Q: What is the target, and where does the binder sit?

A: The target is an IrrE N-terminal-like domain-containing protein. The binder, a nanobody, is modelled against a helix, a strand and the loop joining them. All structures and binding outcomes here are computed, and none is measured in an experiment.

Q: Here is the target sequence: MRASDFLTESNNSDLIKSFLPVAQRELQITRLPTIKLVDRVPDADGTTFGCYNKDADTIYVVIQGRHPKDALRTLAHELVHYKQNIENRLDDHSGSTGSEEENEANARAGVIMRHYNEANPE

And here is the starting nanobody: QVQLVESGGGLVQAGGSLRLSCAASGSSISDDFMGWYRQAPGKQRDFLAVIYTGGDTYYADSVKGRFTISRDNAKNTAYLQMNSLKVEDTAVYYCAAHSFSRDIETYWGQGTQVTVSS

Numbering sequentially along each chain, what happens when binder Asp31 goes to Leu in CDR1 and Asp103 to Glu in CDR3?

A: The variant is predicted to bind more weakly, so the starting design remains the current lead. Leu31 cannot keep the salt bridge to target Lys17, and Glu103 still touches target Lys36 but loses its salt bridge despite retaining the charge. The nanobody shifts, and its Asp32 pairs with Lys17 instead, apparently without making up the loss.

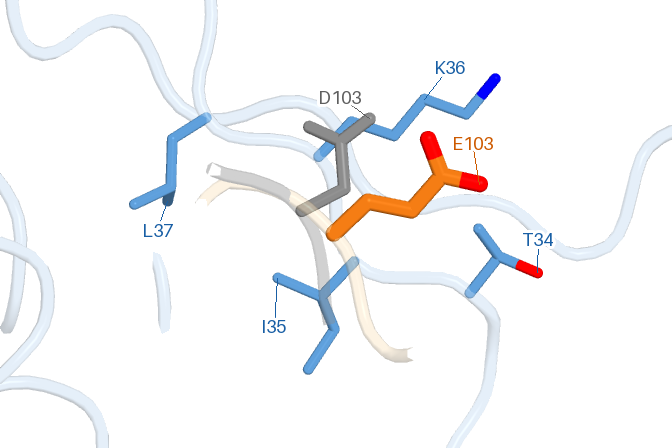
Asp103 to Glu near target Thr34, Ile35 and Lys36, with the old side chain gray, the new one orange and target residues blue. In every panel, a dashed line is a polar contact in that particular model; the text goes by what most predictions agree on, which may be fewer bonds.

Q: What about Arg102 to Gly with Glu105 to Arg, both in CDR3?

A: This pair comes out ahead in the prediction and becomes the current lead. Gly102 gives up only a glancing contact with target Leu37. Where Glu105 grazes target Thr34 and Lys36, Arg105 rests against Thr34, though it brings a positive charge near Lys36. The binder also loses hydrogen bonds to target Gln24 and Arg25, so the contacts do not readily explain the gain, and neither mutation can be credited alone.

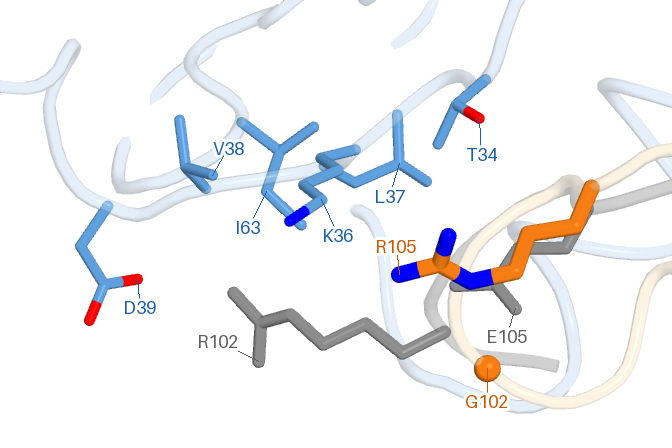
Arg102 to Gly and Glu105 to Arg beside target Thr34, Lys36 and Leu37.

Q: On that background, how do Asp103 to Val and Ile104 to Asp fare in CDR3?

A: They are strongly disfavored by the calculation, with no reliable binding pose. In the current lead, Asp103 pairs with target Lys36, while Ile104 lies against target Ile16 and Ile35 and shares a backbone hydrogen bond with the latter. Removing a salt bridge while putting a charge into a hydrophobic patch is a likely cause.

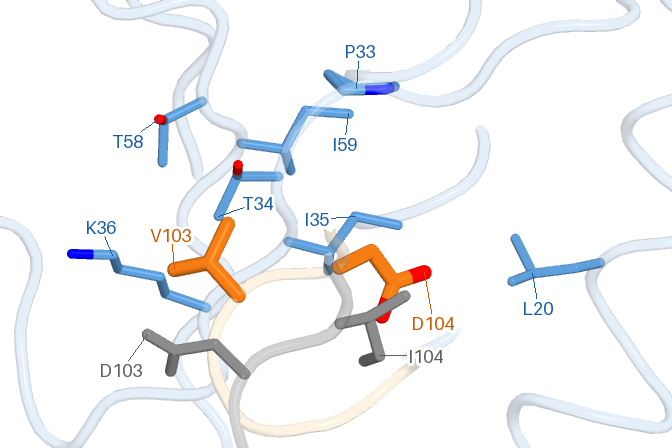
Asp103 to Val and Ile104 to Asp, overlaid on the earlier pose, near target Thr34, Ile35 and Lys36.

Q: And Phe100 to Leu with Thr106 to Tyr, also in CDR3?

A: Predicted binding is much weaker, and the variant cannot be placed with confidence. Binder Phe100 normally covers Ile16, Lys17 and Leu20 on the target helix, whereas Thr106 only brushes target Leu32. Leucine may cover too little of the helix, or tyrosine may be too bulky; this round cannot separate the two.

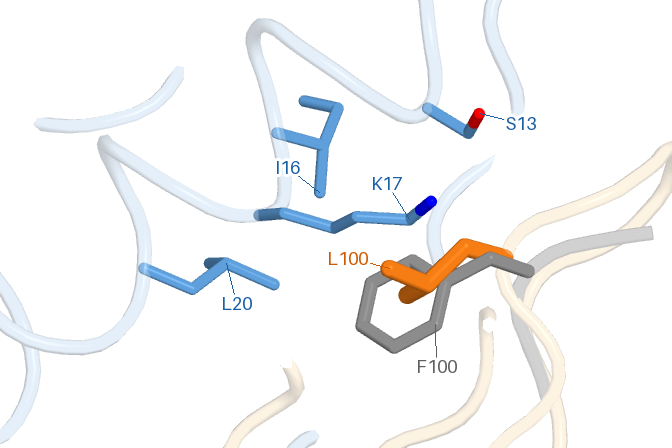
Phe100 to Leu beside target Ile16, Lys17 and Leu20.

Q: In CDR2, what comes of Tyr52 to Gly and Tyr58 to Leu?

A: The design underperforms badly in silico, and its placement is uncertain. In the current lead, Tyr52 leans on target Pro21, while Tyr58 has no lasting contact. Aromatic rings sit well against proline, so losing that ring plausibly hurts, although Leu58 could contribute.

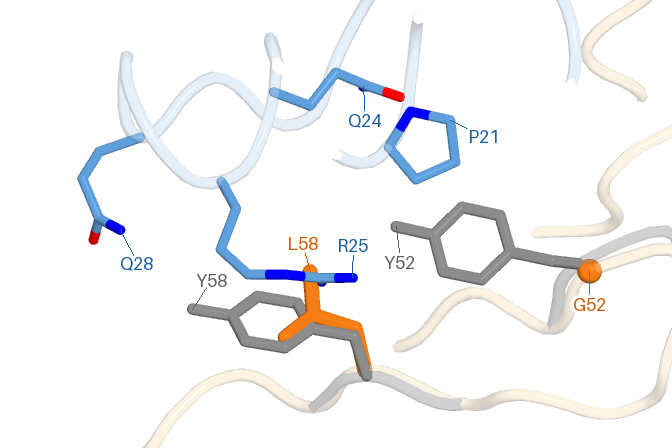
Tyr52 to Gly and Tyr58 to Leu, overlaid on the earlier pose, near target Pro21, Gln24 and Arg25.

Q: Suppose Phe33 goes to Asp in CDR1 and Thr106 to Ala in CDR3?

A: That falls far behind in the prediction, without a dependable pose. Binder Phe33 lies against target Lys17 and Pro21, and a short, charged aspartate is probably a poor match for their hydrocarbon surfaces. Any effect of changing Thr106, with its faint contact to target Leu32, is not isolated.

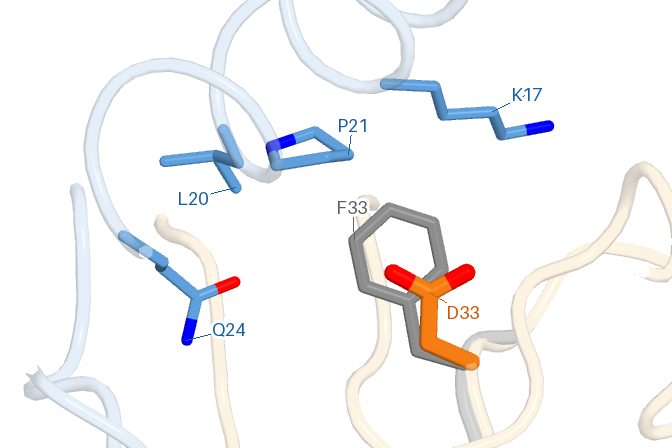
Phe33 to Asp, overlaid on the earlier pose, near target Lys17, Leu20 and Pro21.

Q: How about Asp103 to Trp with Ile104 to Val?

A: The calculation disfavors the pair. Trp103 spreads over target Thr34 and Lys36 but forms no salt bridge. Val104 keeps both the packing and the backbone hydrogen bond with target Ile35, yet, being one carbon smaller, no longer reaches target Ile16. The new contacts seem not to repay those losses.

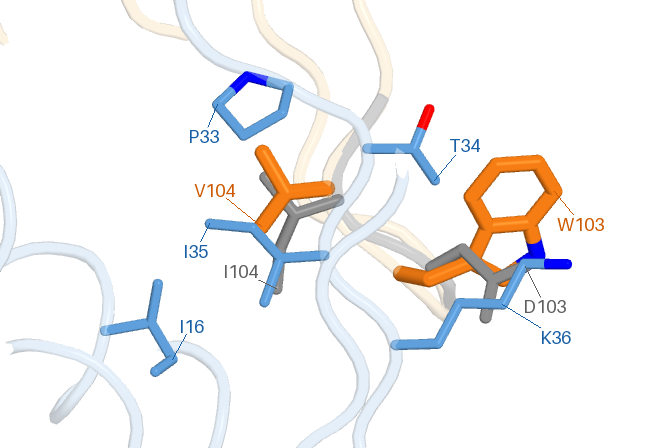
Asp103 to Trp and Ile104 to Val beside target Ile16, Thr34, Ile35 and Lys36.

Q: What do Asp31 to Asn and Tyr52 to Arg do?

A: Together they are predicted to bind far more weakly, and no convincing pose emerges. Asparagine resembles aspartate in shape but lacks the charge that pairs with target Lys17. Arginine replaces the ring on target Pro21 with a positive charge, beside a helix already carrying Lys17 and Arg25. Either change could be responsible.

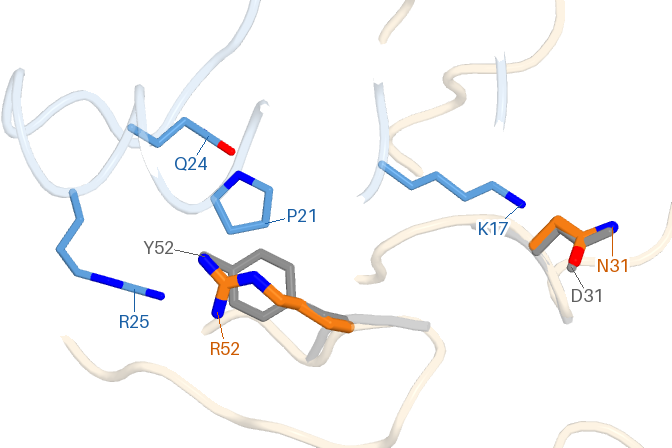
Asp31 to Asn and Tyr52 to Arg, overlaid on the earlier pose, near target Lys17, Pro21 and Arg25.

Q: And Ser101 to Glu alone, in CDR3?

A: It comes out about level in the prediction and is not carried forward. Neither side chain makes a consistent target contact, which probably explains why the added charge matters little.

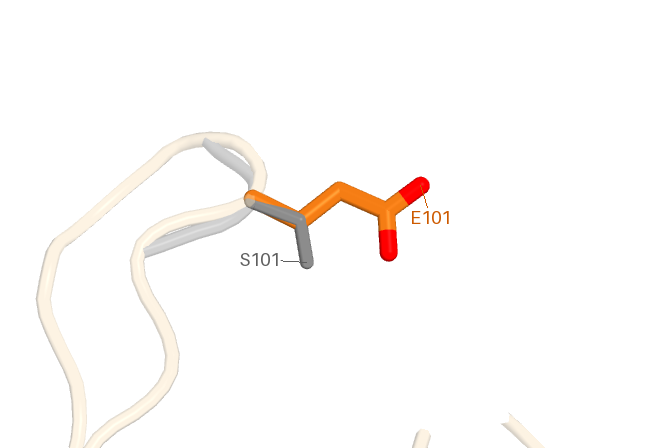
Ser101 to Glu, with no target residue close enough to be drawn.

Q: What happens with Phe100 to Trp?

A: This mutation is heavily disfavored by the calculation. Tryptophan still meets target Ile16, Lys17 and Leu20 and also reaches Ser13, so the contacts alone do not explain the drop. Perhaps the larger ring fits the helix less comfortably: touching more residues need not mean fitting better.

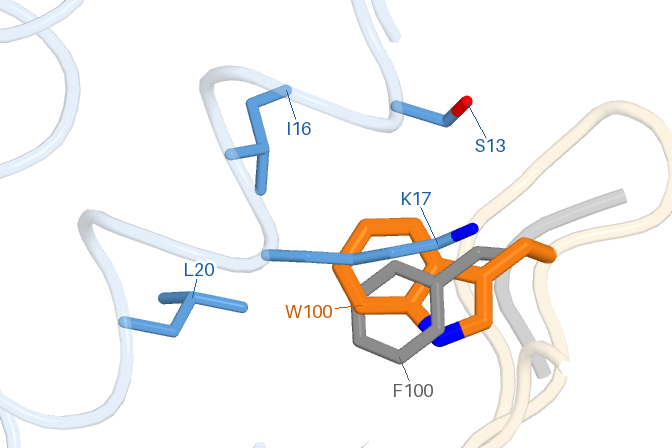
Phe100 to Trp beside target Ser13, Ile16, Lys17 and Leu20.

Q: How does Asp31 to Lys fare?

A: It is predicted to bind much more weakly, leaving no trustworthy pose. The salt-bridge partner of target Lys17 becomes another positive charge, so attraction probably turns into repulsion. As a single mutation, it ties the loss directly to binder position 31.

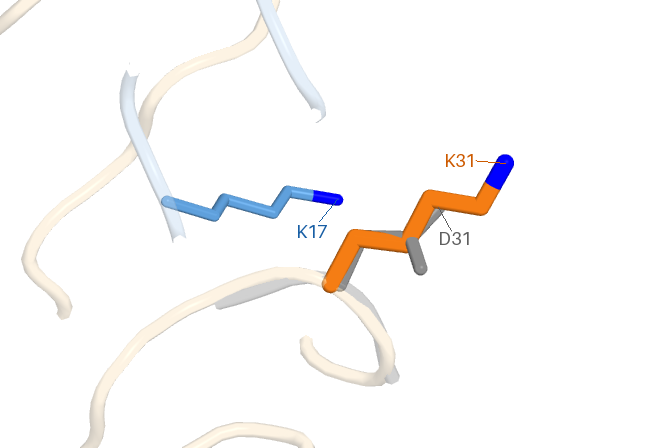
Asp31 to Lys, overlaid on the earlier pose, near target Lys17.

Q: What about Phe33 to Ile together with Tyr52 to Ile?

A: The pair underperforms by a wide margin in silico, with its position on the target unresolved. The original rings both meet target Pro21, and Phe33 also meets target Lys17. Isoleucine is hydrophobic but branched, suggesting that a flat ring matters at one or both positions.

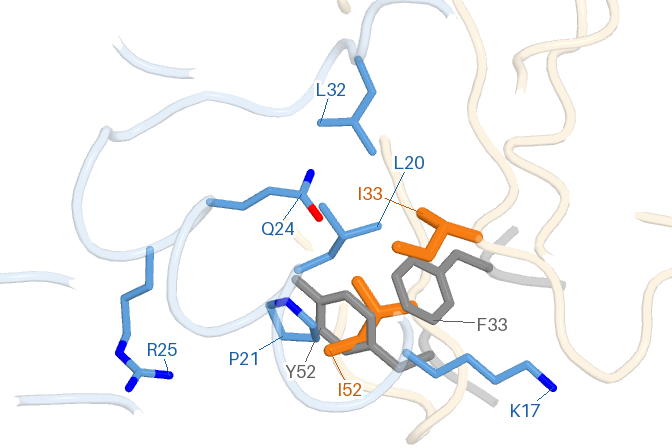
Phe33 to Ile and Tyr52 to Ile near target Lys17, Leu20 and Pro21.

Q: And His98 to Ile, near the start of CDR3?

A: This variant is predicted to bind more tightly and becomes the current lead, retaining Gly102 and Arg105. Both histidine and isoleucine contact Leu32 in the target loop. With the partner unchanged, the likely explanation is that a nonpolar side chain suits leucine better than a polar imidazole ring does.

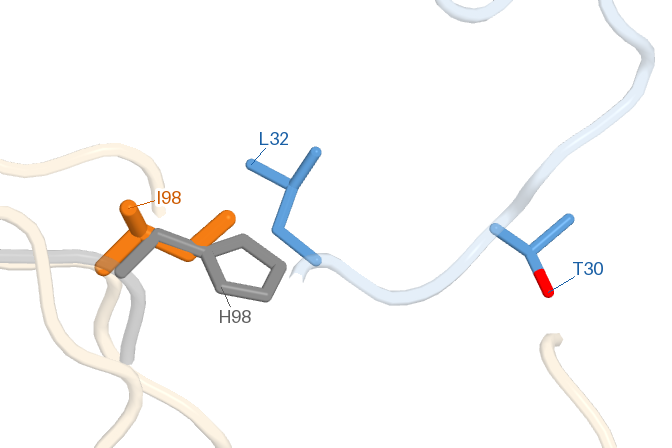
His98 to Ile beside target Thr30 and Leu32.

Q: From there, what follows from Phe100 to Glu and Thr106 to Ile?

A: The design comes out far behind in the prediction and has no credible pose. Glutamate puts a charge where the ring covers target Ile16 and Leu20, and any attraction to target Lys17 apparently cannot compensate. Changing Thr106, at the fringe of the interface, may also play a part.

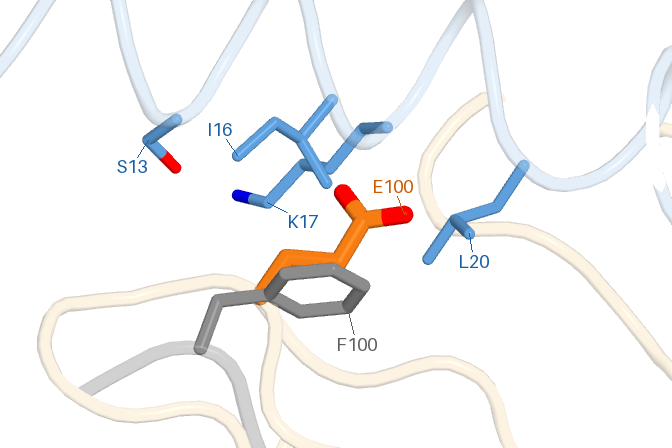
Phe100 to Glu, overlaid on the earlier pose, near target Ile16, Lys17 and Leu20.

Q: What does Ile98 to Val do?

A: The calculation finds little difference, so Ile98 stays. Valine preserves the contact with target Leu32, suggesting that either branched hydrophobic residue serves. Elsewhere, a backbone hydrogen bond between binder Asp31 and target Lys17 disappears without evident cost.

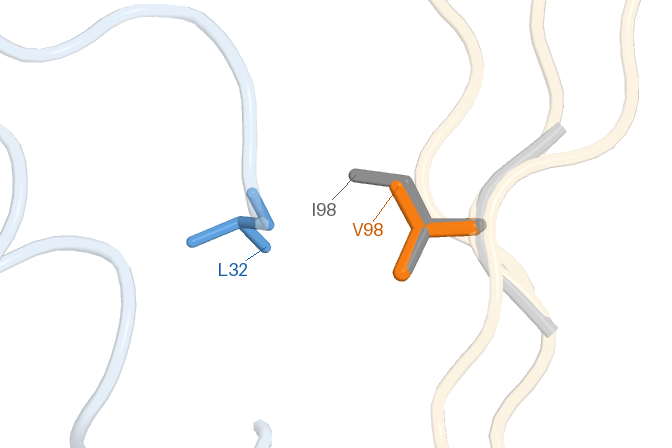
Ile98 to Val beside target Leu32.

Q: How about Tyr52 to Asn with Tyr58 to Gly?

A: That underperforms the current lead in silico. Asn52 loses the contact with target Pro21, and Gly58 loses a light touch on target Arg25. Framework Arg45 of the binder also lets go of target Arg31. The result fits a useful role for the Tyr52 ring, though it does not isolate it.

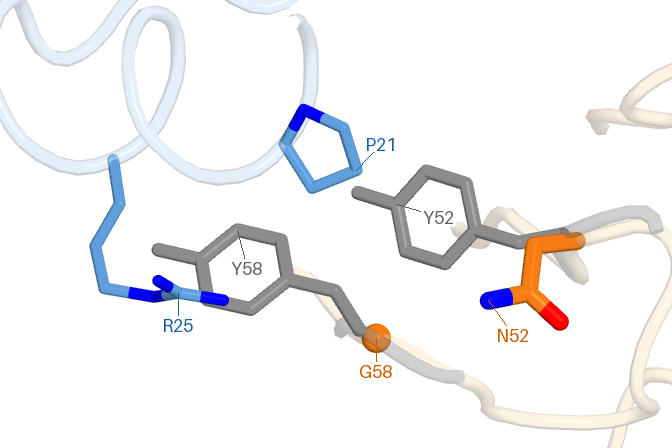
Tyr52 to Asn and Tyr58 to Gly near target Pro21 and Arg25.

Q: Which design is best overall?

A: The one carrying His98 to Ile, Arg102 to Gly and Glu105 to Arg. It is predicted to bind far more tightly than the start, and its interface is modelled with confidence.

Its sequence is: QVQLVESGGGLVQAGGSLRLSCAASGSSISDDFMGWYRQAPGKQRDFLAVIYTGGDTYYADSVKGRFTISRDNAKNTAYLQMNSLKVEDTAVYYCAAISFSGDIRTYWGQGTQVTVSS

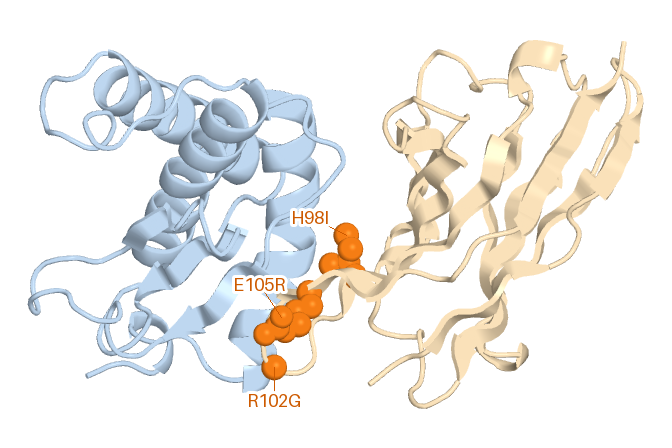
The whole final complex, with the target pale blue, the binder pale orange and side chains that differ from the start as orange spheres.

Q: So what does this target want from a binder?

A: The predictions favor well-fitted hydrophobic contacts flanked by acidic residues. On the binder, that means Phe100 against target Ile16, Lys17 and Leu20; Ile or Val at 98 against target Leu32; and Ile104 spanning target Ile16 and Ile35, with its backbone bonded to the strand. Binder Asp31 and Asp103 pair with target Lys17 and Lys36, respectively, and aromatic rings at binder positions 33 and 52 lie along the helix. Gly102 and Arg105 are favored as a pair, while position 101 accepts Ser or Glu. The evidence for 33, 52, 103 and 104 comes only from combined mutations, so those preferences are less certain.

The calculation argues against lysine at binder position 31 and tryptophan at 100. It also disfavors combinations that remove the aromatic rings, break the salt bridges or put acidic side chains at the hydrophobic positions 33, 100 and 104.